The target is an AsnC family transcriptional regulator from Loktanella.

Target sequence: MTTCVFVQIRCTPGTTYDVADAIALREIHSELYSTSGDFDLLMKAYVPTDRDVGHFINESVAGIKGIERTLTTLTFKAF

Starting minibinder: SPSEEEAEEEEFAELMRELVELARAHDYTIQLEQGDRFRLSLFDEDGWLEFDQSSPASGINEVLRRAVEKLRAESQ

Predicted complex (target, then binder):
């Protein structure tokens, strides 16, 4: 069983493509989308339940320039 | 210091692991916002907000400890 995590990312204006490229190189997401509204990117990732979710959160976007804030939602069930 | 930062990062990982285990057991939803401030929100199985605290980056682990303590109390 895996934990499905959604991360919404707000980028500094003009940096969204660079941020998306940096995330893609980490190969941790299953899906990555540009979005409108209060955030610029939406990442979906699966974290195995025997993996450390805390390390995932720390490492998912660490060191990527251009990120102003993130909102991470951990999910329990798929319907 | 590097050793203090390592200890805080290790504590963060331990607290998050416990929080996720507890939240899954109680059907809670977890949201964590990270930016200029950190904010942790927990929603119960009916969608009611049951925990909502924020801190500067230096206070993240204290917020997490409080959330874990809350859910541990509900496990009795």
């Amino acid at each position: 069983m895996t934990t499905c995590v959604f991360v919404q990312i707000r980028c500094t204006p003009g940096t969204t493509y660079d941020v998306a490229d940096a995330i893609a190189l980490r190969e941790i997401h299953s899906e990555l989308y540009s979005t409108s509204g209060d955030f610029d990117l939406l990442m979906k990732a699966y974290v195995p339940t025997d993996r450390d979710v805390g390390h995932f959160i720390n490492e998912s976007v660490a060191g990527i320039k251009g990120i102003e804030r993130t909102l991470t939602t951990l999910t329990f069930k798929a319907f | 210091s590097p050793s203090e930062e390592e200890a805080e990062e290790e504590e963060f990982a331990e607290l998050m692991r416990e929080l996720v285990e507890l939240a899954r057991a109680h059907d809670y939803t977890i949201q964590l916002e990270q930016g200029d401030r950190f904010r942790l929100s927990l929603f119960d199985e009916d969608g009611w907000l049951e925990f909502d605290q924020s801190s500067p980056a230096s206070g993240i682990n204290e917020v997490l400890r409080r959330a874990v303590e809350k859910l541990r109390a509900e496990s009795q």

All structures here are computer models, and every effect on binding is predicted from them rather than measured.

## Round 1: Phe12, Met16, Glu33, Asp36

The binder receives threonine in place of Phe12, valine in place of Met16, methionine in place of Glu33 and histidine in place of Asp36. On its first helix, Phe12 and Met16 cover target Gly54, with Phe12 also reaching Asn58. Glu33, on its first strand, forms a salt bridge with target Arg69, and loop residue Asp36 grazes target Glu68.

The set is predicted to weaken binding, so the starting design remains the running best. Thr12 hardly reaches the target, and Met33 lies against target Arg69 and Leu71 without pairing charges. Either loss could be responsible.

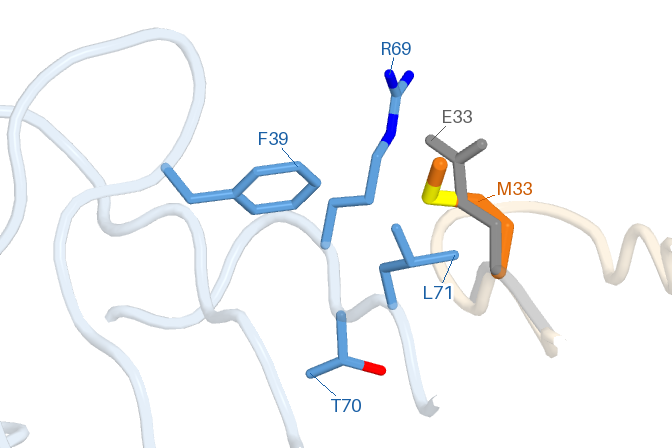
Methionine (orange) in place of Glu33 (gray), with target Arg69, Thr70 and Leu71 in blue. The close-ups each come from a single predicted structure, whose polar contacts are dashed; only those that persist from model to model count as bonds in the text.

## Round 2: Glu9, Val20, Arg24, Ile30

The mutations are aspartate in place of Glu9, leucine in place of Val20, tyrosine in place of Arg24 and valine in place of Ile30. Along the helix, Glu9 has no stable partner, Val20 touches target Val53, and Arg24 hydrogen-bonds to target Thr3 and rests on Phe76. Strand residue Ile30 meets target Leu74 through both backbone and side chain.

Predicted binding is essentially unchanged, and none is kept. Asp9 hydrogen-bonds to target His55, and Leu20 extends to target Leu74 and Phe76, while Tyr24 loses the hydrogen bond. Gains and losses may cancel.

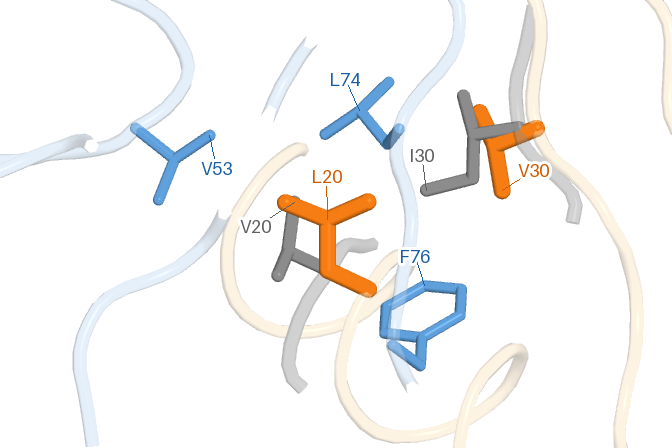
Valine in place of Ile30 and leucine in place of Val20, with target Val53, Leu74 and Phe76.

## Round 3: Leu32

Lysine goes in place of Leu32, a strand residue whose backbone pairs with target Thr72.

By the model, this variant is far less likely to bind, and it is dropped. No reliable bound arrangement emerges. A plausible cause is the cost of burying a charge beside the paired strands, near the target's nonpolar Ile57.

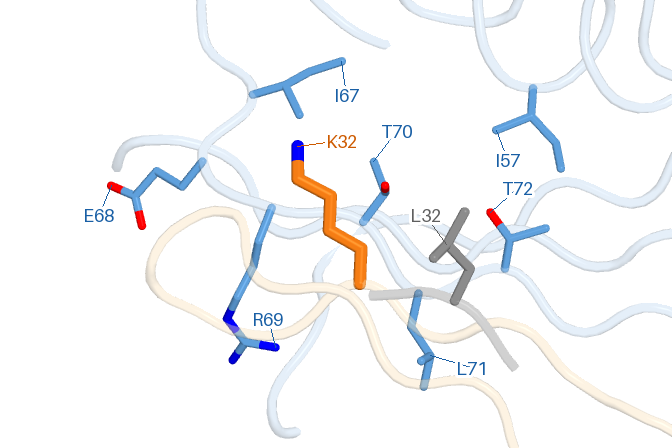
Lysine in place of Leu32, laid onto the earlier design's pose, with target Ile57, Thr70 and Thr72.

## Round 4: Arg24, Thr29, Gly35, Asp36

This round puts tyrosine in place of Arg24, glutamine in place of Thr29, glutamate in place of Gly35 and arginine in place of Asp36. Arg24 engages target Thr3 and Phe76. The others only brush the target: Thr29 at Thr73 and Leu74, Gly35 at Glu68 and Arg69, and Asp36 at Glu68.

The modelled interaction gets much weaker, and the set is discarded. Glu35 gains a salt bridge with target Arg10, but binder Val20 leaves target Val53. Losing the loop glycine may cost more than an ion pair repays.

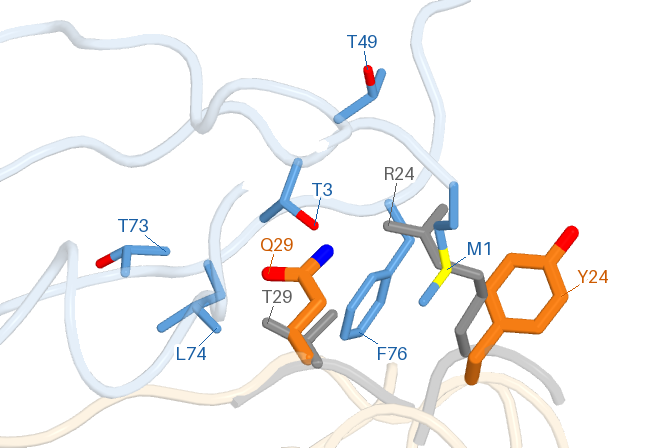
Tyrosine in place of Arg24 and glutamine in place of Thr29, with target Thr3, Thr73, Leu74 and Phe76.

## Round 5: Phe12, Arg24

Valine in place of Phe12 accompanies alanine in place of Arg24. The original ring covers target Gly54 and Asn58, and the arginine contacts target Thr3 and Phe76.

The pair is predicted to weaken binding and is not kept. Ala24 still touches target Phe76, but Val12 makes no lasting contact, and binder Met16 loses target Gly54. Like threonine, valine seems too short to reach the target helix from here.

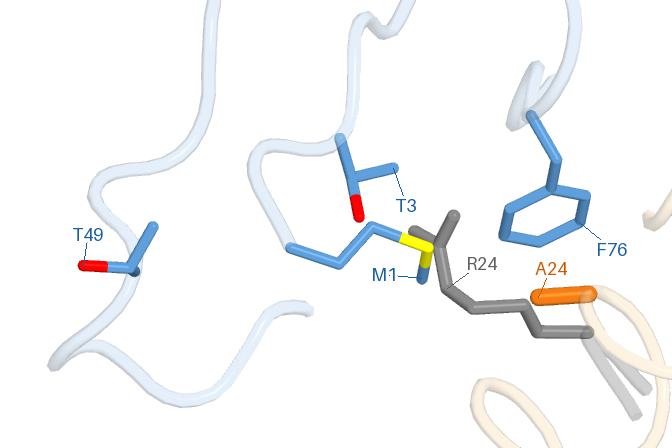
Alanine in place of Arg24, with target Met1, Thr3 and Phe76.

## Round 6: Gln31

The strand takes tyrosine in place of Gln31, which lies against target Thr73 and hydrogen-bonds to it.

The model makes binding less likely, so glutamine stays. Tyr31 contacts target Leu71 and Thr73 without the hydrogen bond. That loss may matter, or the rigid ring may fit poorly over the target strand.

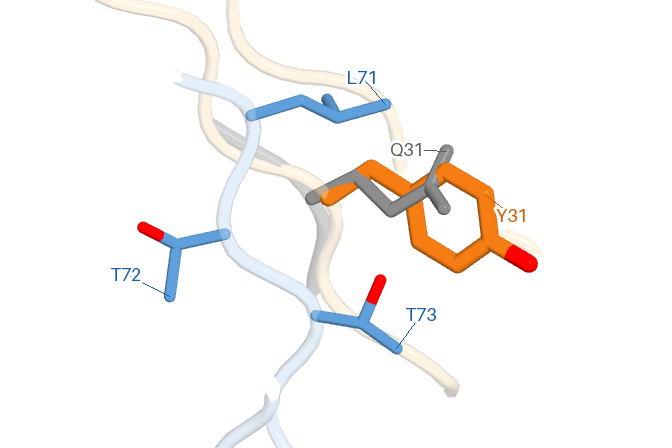
Tyrosine in place of Gln31, with target Leu71, Thr72 and Thr73.

## Round 7: Phe12, Arg24

Here the binder has tyrosine in place of Phe12, over target Gly54 and Asn58, and serine in place of Arg24, the partner of target Thr3 and Phe76.

The modelled interaction holds about level, and the running best stands. Tyr12 hydrogen-bonds to target Asn58 and the backbone of Gly54, while Ser24 retains contact with target Phe76. Compared with round 5, this suggests that a ring at position 12 matters more than arginine at 24.

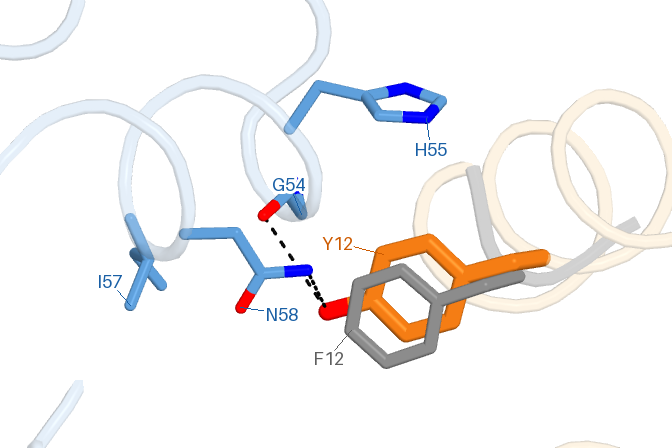
Tyrosine in place of Phe12, with target Gly54, His55 and Asn58.

## Round 8: Gly35

The single mutation is methionine in place of Gly35, in the loop that skims target Glu68 and Arg69.

Predicted binding weakens sharply, and glycine is retained. Met35 leans on target Arg69, and the binder helix picks up contacts with target Asp50, Arg51 and Ile57. These contacts do not explain the decline. Since the glutamate variant also fares badly, the loop may need a backbone shape that only glycine adopts easily.

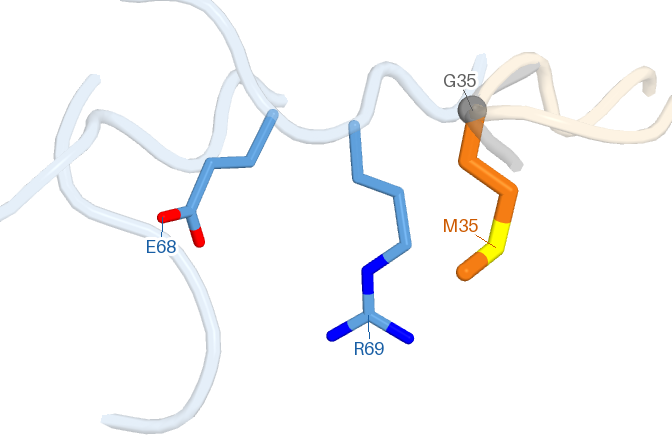
Methionine in place of Gly35, with target Glu68 and Arg69.

## Round 9: Phe12, Ala23, Arg24, Ile30

The variant carries glutamine in place of Phe12, leucine in place of Ala23, valine in place of Arg24 and phenylalanine in place of Ile30. Beforehand, Phe12 covers target Gly54 and Asn58, Ala23 and Arg24 share target Phe76, and Ile30 pairs with target Leu74.

The combination is less likely to bind, by the model, and is set aside. Phe30 reaches target Ile57 and Thr72, but Gln12 only grazes target Asn58. Added nonpolar contact apparently fails to offset the missing ring, although no mutation is isolated.

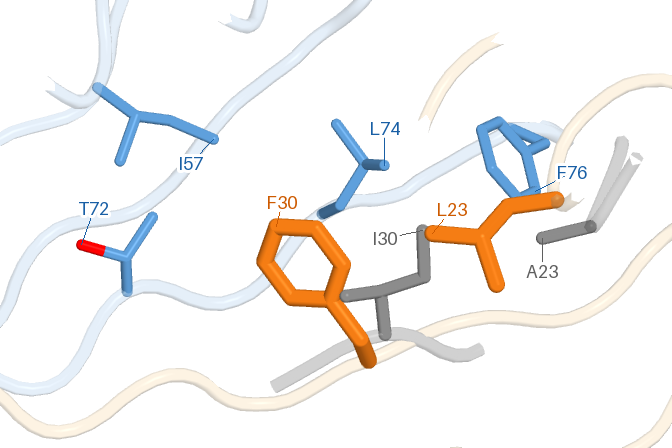
Phenylalanine in place of Ile30 and leucine in place of Ala23, with target Ile57, Thr72, Leu74 and Phe76.

## Round 10: Phe12, Arg17

The helix receives tryptophan in place of Phe12 and proline in place of Arg17. Phe12 lies on target Gly54 and Asn58, while Arg17 has no consistent target contact.

The pair is predicted to strengthen binding, and this variant becomes the running best. Trp12 keeps the old contacts, adds target Ile57 and hydrogen-bonds to the backbone of target Gly54. Pro17 meets target Arg51, and binder Arg24 gains a salt bridge with target Asp50. Glycine leaves the target backbone exposed, which probably suits a broad ring bearing an NH donor, but either mutation could supply the gain.

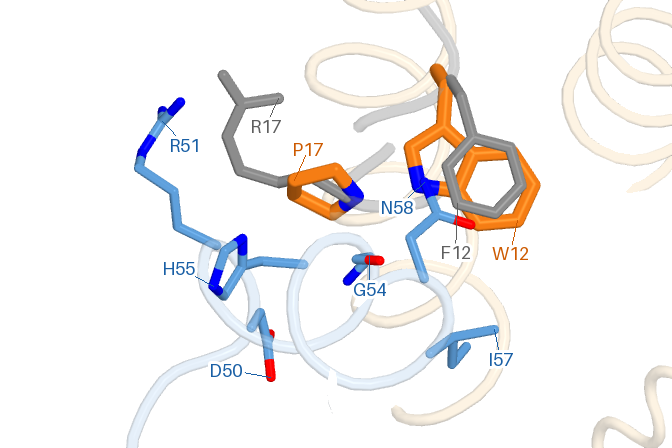
Tryptophan in place of Phe12 and proline in place of Arg17, with target Arg51, Gly54, Ile57 and Asn58.

## Round 11: Ala13

Tyrosine goes in place of Ala13, a helix residue with no regular partner on the target.

The modelled interaction gets stronger, and the mutation joins the running best. Tyr13 lies across target Gly54 and His55 and hydrogen-bonds to Asn58. It likely helps by covering surface that a methyl group cannot reach, while offering a hydroxyl to the target's amide.

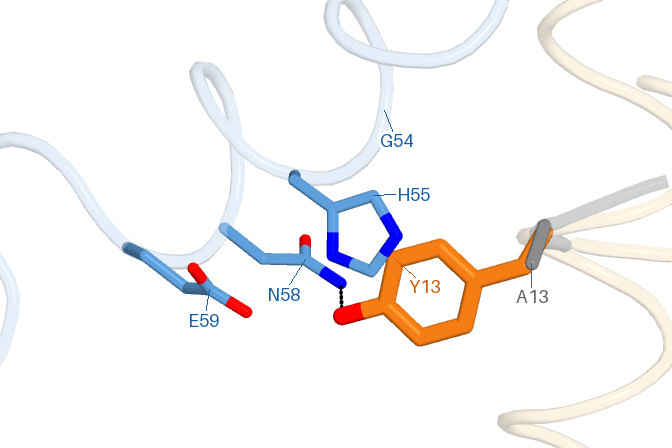
Tyrosine in place of Ala13, with target Gly54, His55 and Asn58.

## Round 12: Pro17, Val20, Leu32, Glu33

The mutations are leucine in place of Pro17, isoleucine in place of Val20, phenylalanine in place of Leu32 and isoleucine in place of Glu33. Pro17 touches target Arg51, and Val20 touches target Asp50, Val53 and Phe76. Leu32 contacts target Ile57 and Thr72, and Glu33 pairs with target Arg69.

Binding is predicted to be much weaker, and all four are rejected. Each new side chain touches more target residues, yet the salt bridge disappears, Trp12 loses its hydrogen bond, and binder Met16 and Ala23 lose their packing. The extra bulk may wedge the helix away.

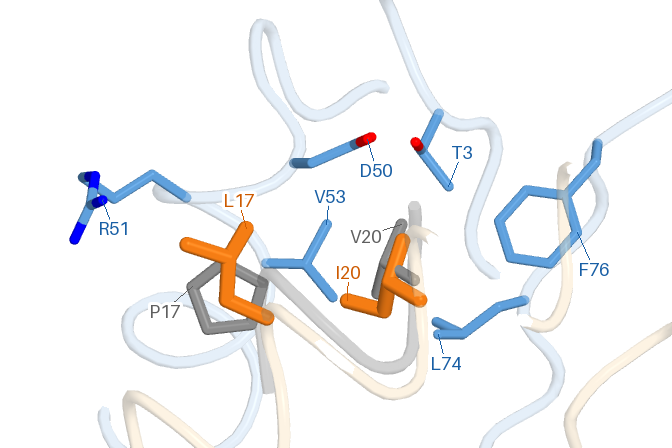
Isoleucine in place of Val20 and leucine in place of Pro17, with target Asp50, Arg51, Val53 and Phe76.

## Round 13: Glu9, Tyr28

This round tries glutamine in place of Glu9, which has no steady target partner, and tryptophan in place of Tyr28, a loop residue that brushes target Phe76.

The model sees little difference in binding, and neither is adopted. The new residues engage the target no more than the old, probably because both sit at the margin of the interface.

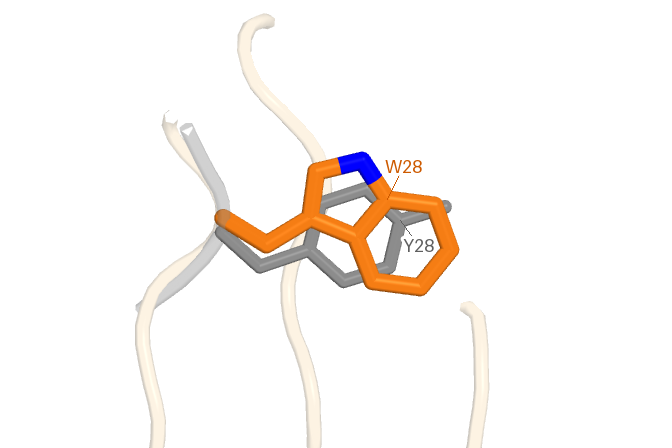
Tryptophan in place of Tyr28, with no target residue near enough to be drawn.

## Round 14: Met16, Arg24, Tyr28, Ile30

The binder takes histidine in place of Met16, valine in place of Arg24, glycine in place of Tyr28 and tryptophan in place of Ile30. Met16 covers target Gly54, and Arg24 now engages target Met1, Thr3, Asp50 and Phe76. Tyr28 skims target Phe76, while Ile30 sits against both it and Leu74.

By the model, binding becomes far less likely, and the running best is unchanged. With no dependable complex to inspect, the cause is uncertain. Crowding by Trp30 and loss of the arginine's polar contacts are both candidates.

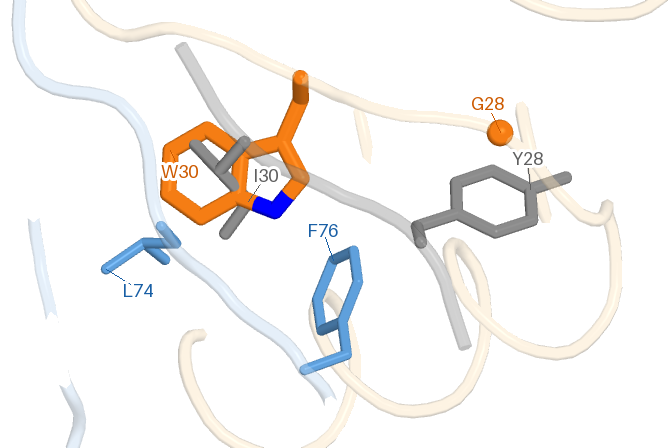
Tryptophan in place of Ile30 and glycine in place of Tyr28, with target Leu74 and Phe76.

## Round 15: Ile30, Leu32

The strand gets valine in place of Ile30 and histidine in place of Leu32. Ile30 rests on target Leu74 and Phe76, and Leu32 on target Ile57.

The modelled interaction weakens greatly, so neither is carried forward. Backbone pairing survives and Val30 keeps its contacts, but His32 loses target Ile57, and binder Val20 loses target Asp50 and Val53. Because Val30 appears tolerated in round 2, suspicion falls on the polar histidine in a nonpolar site.

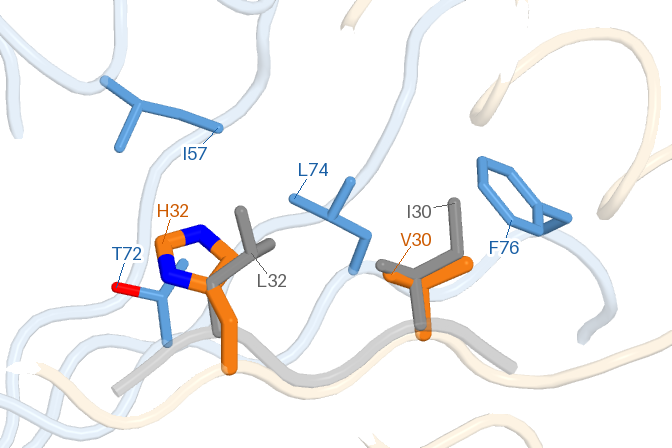
Valine in place of Ile30 and histidine in place of Leu32, with target Ile57, Thr72, Leu74 and Phe76.

## Round 16: Pro17

Glutamate is put in place of Pro17, which sits against target Arg51.

This is predicted to weaken binding, and proline stays. Glu17 finds no stable partner despite the nearby arginine. Binder Trp12 loses its hydrogen bond and its contact with target Ile57, and Met16 leaves target Gly54. Proline usually disturbs helices, but here it may favor a shape that seats these neighbours.

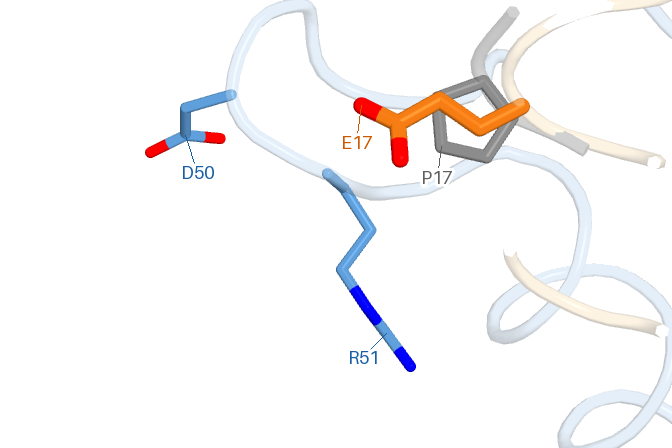
Glutamate in place of Pro17, with target Asp50 and Arg51.

## Round 17: Glu21, Ala25, Asp27, Gln34

The variant has arginine in place of Glu21, proline in place of Ala25, asparagine in place of Asp27 and arginine in place of Gln34. Glu21 grazes target Asp50, Ala25 and Asp27 make no lasting target contact, and the Gln34 backbone pairs with target Thr70.

It is more likely to bind, by the model, and all four mutations enter the running best. Arg34 keeps the pairing and hydrogen-bonds to target Asn58, Asn27 meets target Lys77, and binder Arg24 adds hydrogen bonds to the backbone of target Met1 and Thr2. These contacts may secure both ends of the interface, though the credit cannot be divided.

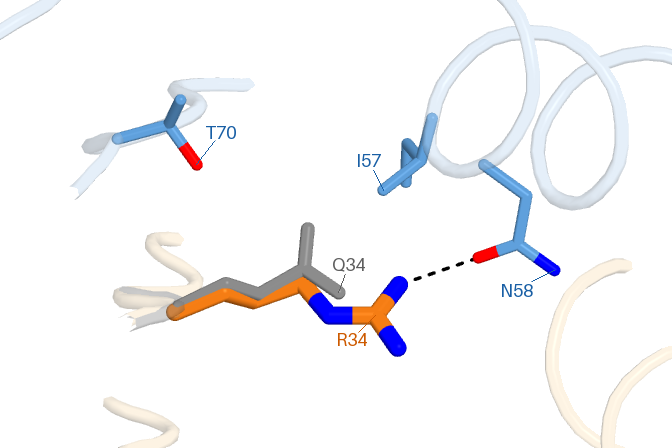
Arginine in place of Gln34, with target Ile57, Asn58 and Thr70.

## Round 18: Gln31

Methionine goes in place of Gln31, which now touches target Leu71 and Thr73 and hydrogen-bonds to the latter.

Predicted binding stays about the same, and glutamine is retained. Met31 preserves the packing without the hydrogen bond. The bond therefore looks dispensable, and tyrosine's cost in round 6 more likely reflects shape, although the surrounding design differs.

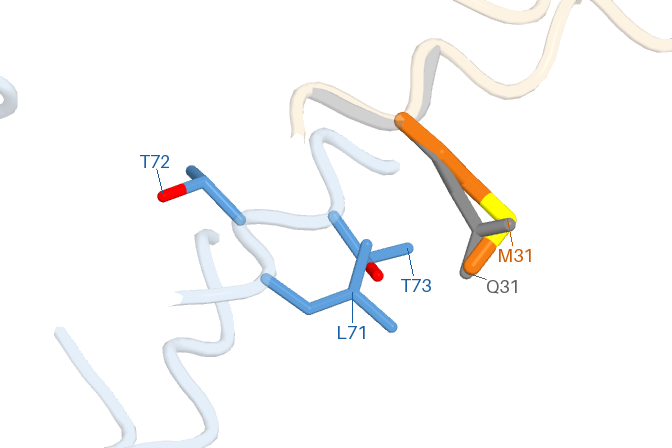
Methionine in place of Gln31, with target Leu71, Thr72 and Thr73.

## Round 19: Tyr13, Arg21, Glu33, Glu45

The mutations are arginine in place of Tyr13, asparagine in place of Arg21, alanine in place of Glu33 and aspartate in place of Glu45. Tyr13 engages target Gly54, His55 and Asn58, and Arg21 brushes target Asp50. Glu33 and Glu45 form salt bridges with target Arg69 and Lys77, respectively.

The modelled interaction gets weaker, and the set is dropped. Arg13 holds only target His55, and Ala33 cannot form a salt bridge, whereas Asp45 preserves its own. The losses at 13 and 33 are the likeliest causes.

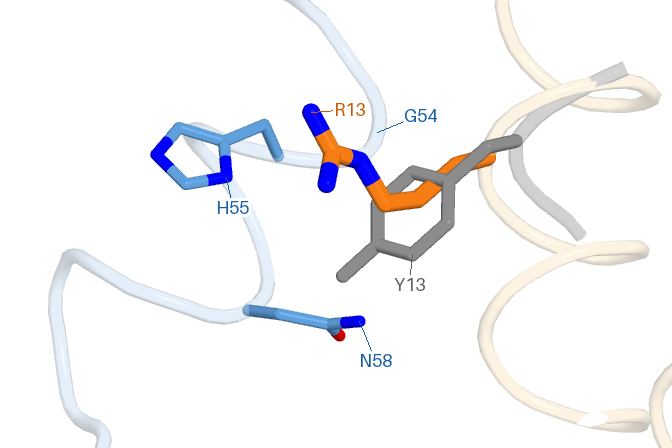
Arginine in place of Tyr13, with target Gly54, His55 and Asn58.

## The resulting design

The best design overall comes from round 17 and is predicted to bind far more strongly than the start. It carries Trp12, Tyr13, Pro17, Arg21, Pro25, Asn27 and Arg34.

Final sequence: SPSEEEAEEEEWYELMPELVRLARPHNYTIQLERGDRFRLSLFDEDGWLEFDQSSPASGINEVLRRAVEKLRAESQ

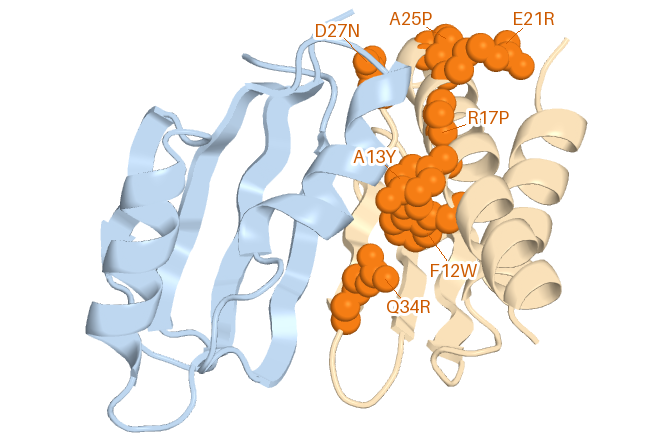
The whole final complex, with the target pale blue, the binder pale orange and side chains that differ from the start as orange spheres.

The predictions favor a binder that lays a helix against target residues 50 to 58 and pairs a strand with target Thr70, Thr72 and Leu74. On the binder helix, they favor hydrogen-bonding aromatics at 12 and 13, around target Gly54 and Asn58, supported by proline at 17. Met16, Val20 and Ala23 supply nonpolar contact. Arginine at 24 links the target's N-terminus and Asp50, though it appears replaceable in the starting design.

On the binder strand, the models prefer a modest aliphatic residue at 30, leucine at 32 and a flexible glutamine or methionine at 31, with glycine at 35 in the following loop. Glutamate at 33, facing target Arg69, and arginine at 34, reaching target Asn58, are favored on the evidence of combined mutations only.

The predictions argue against small or nonaromatic residues at 12, tyrosine at 31, charged, polar or bulkier residues at 32, and replacing Gly35. New contacts do not appear to pay when they unseat those the helix already makes.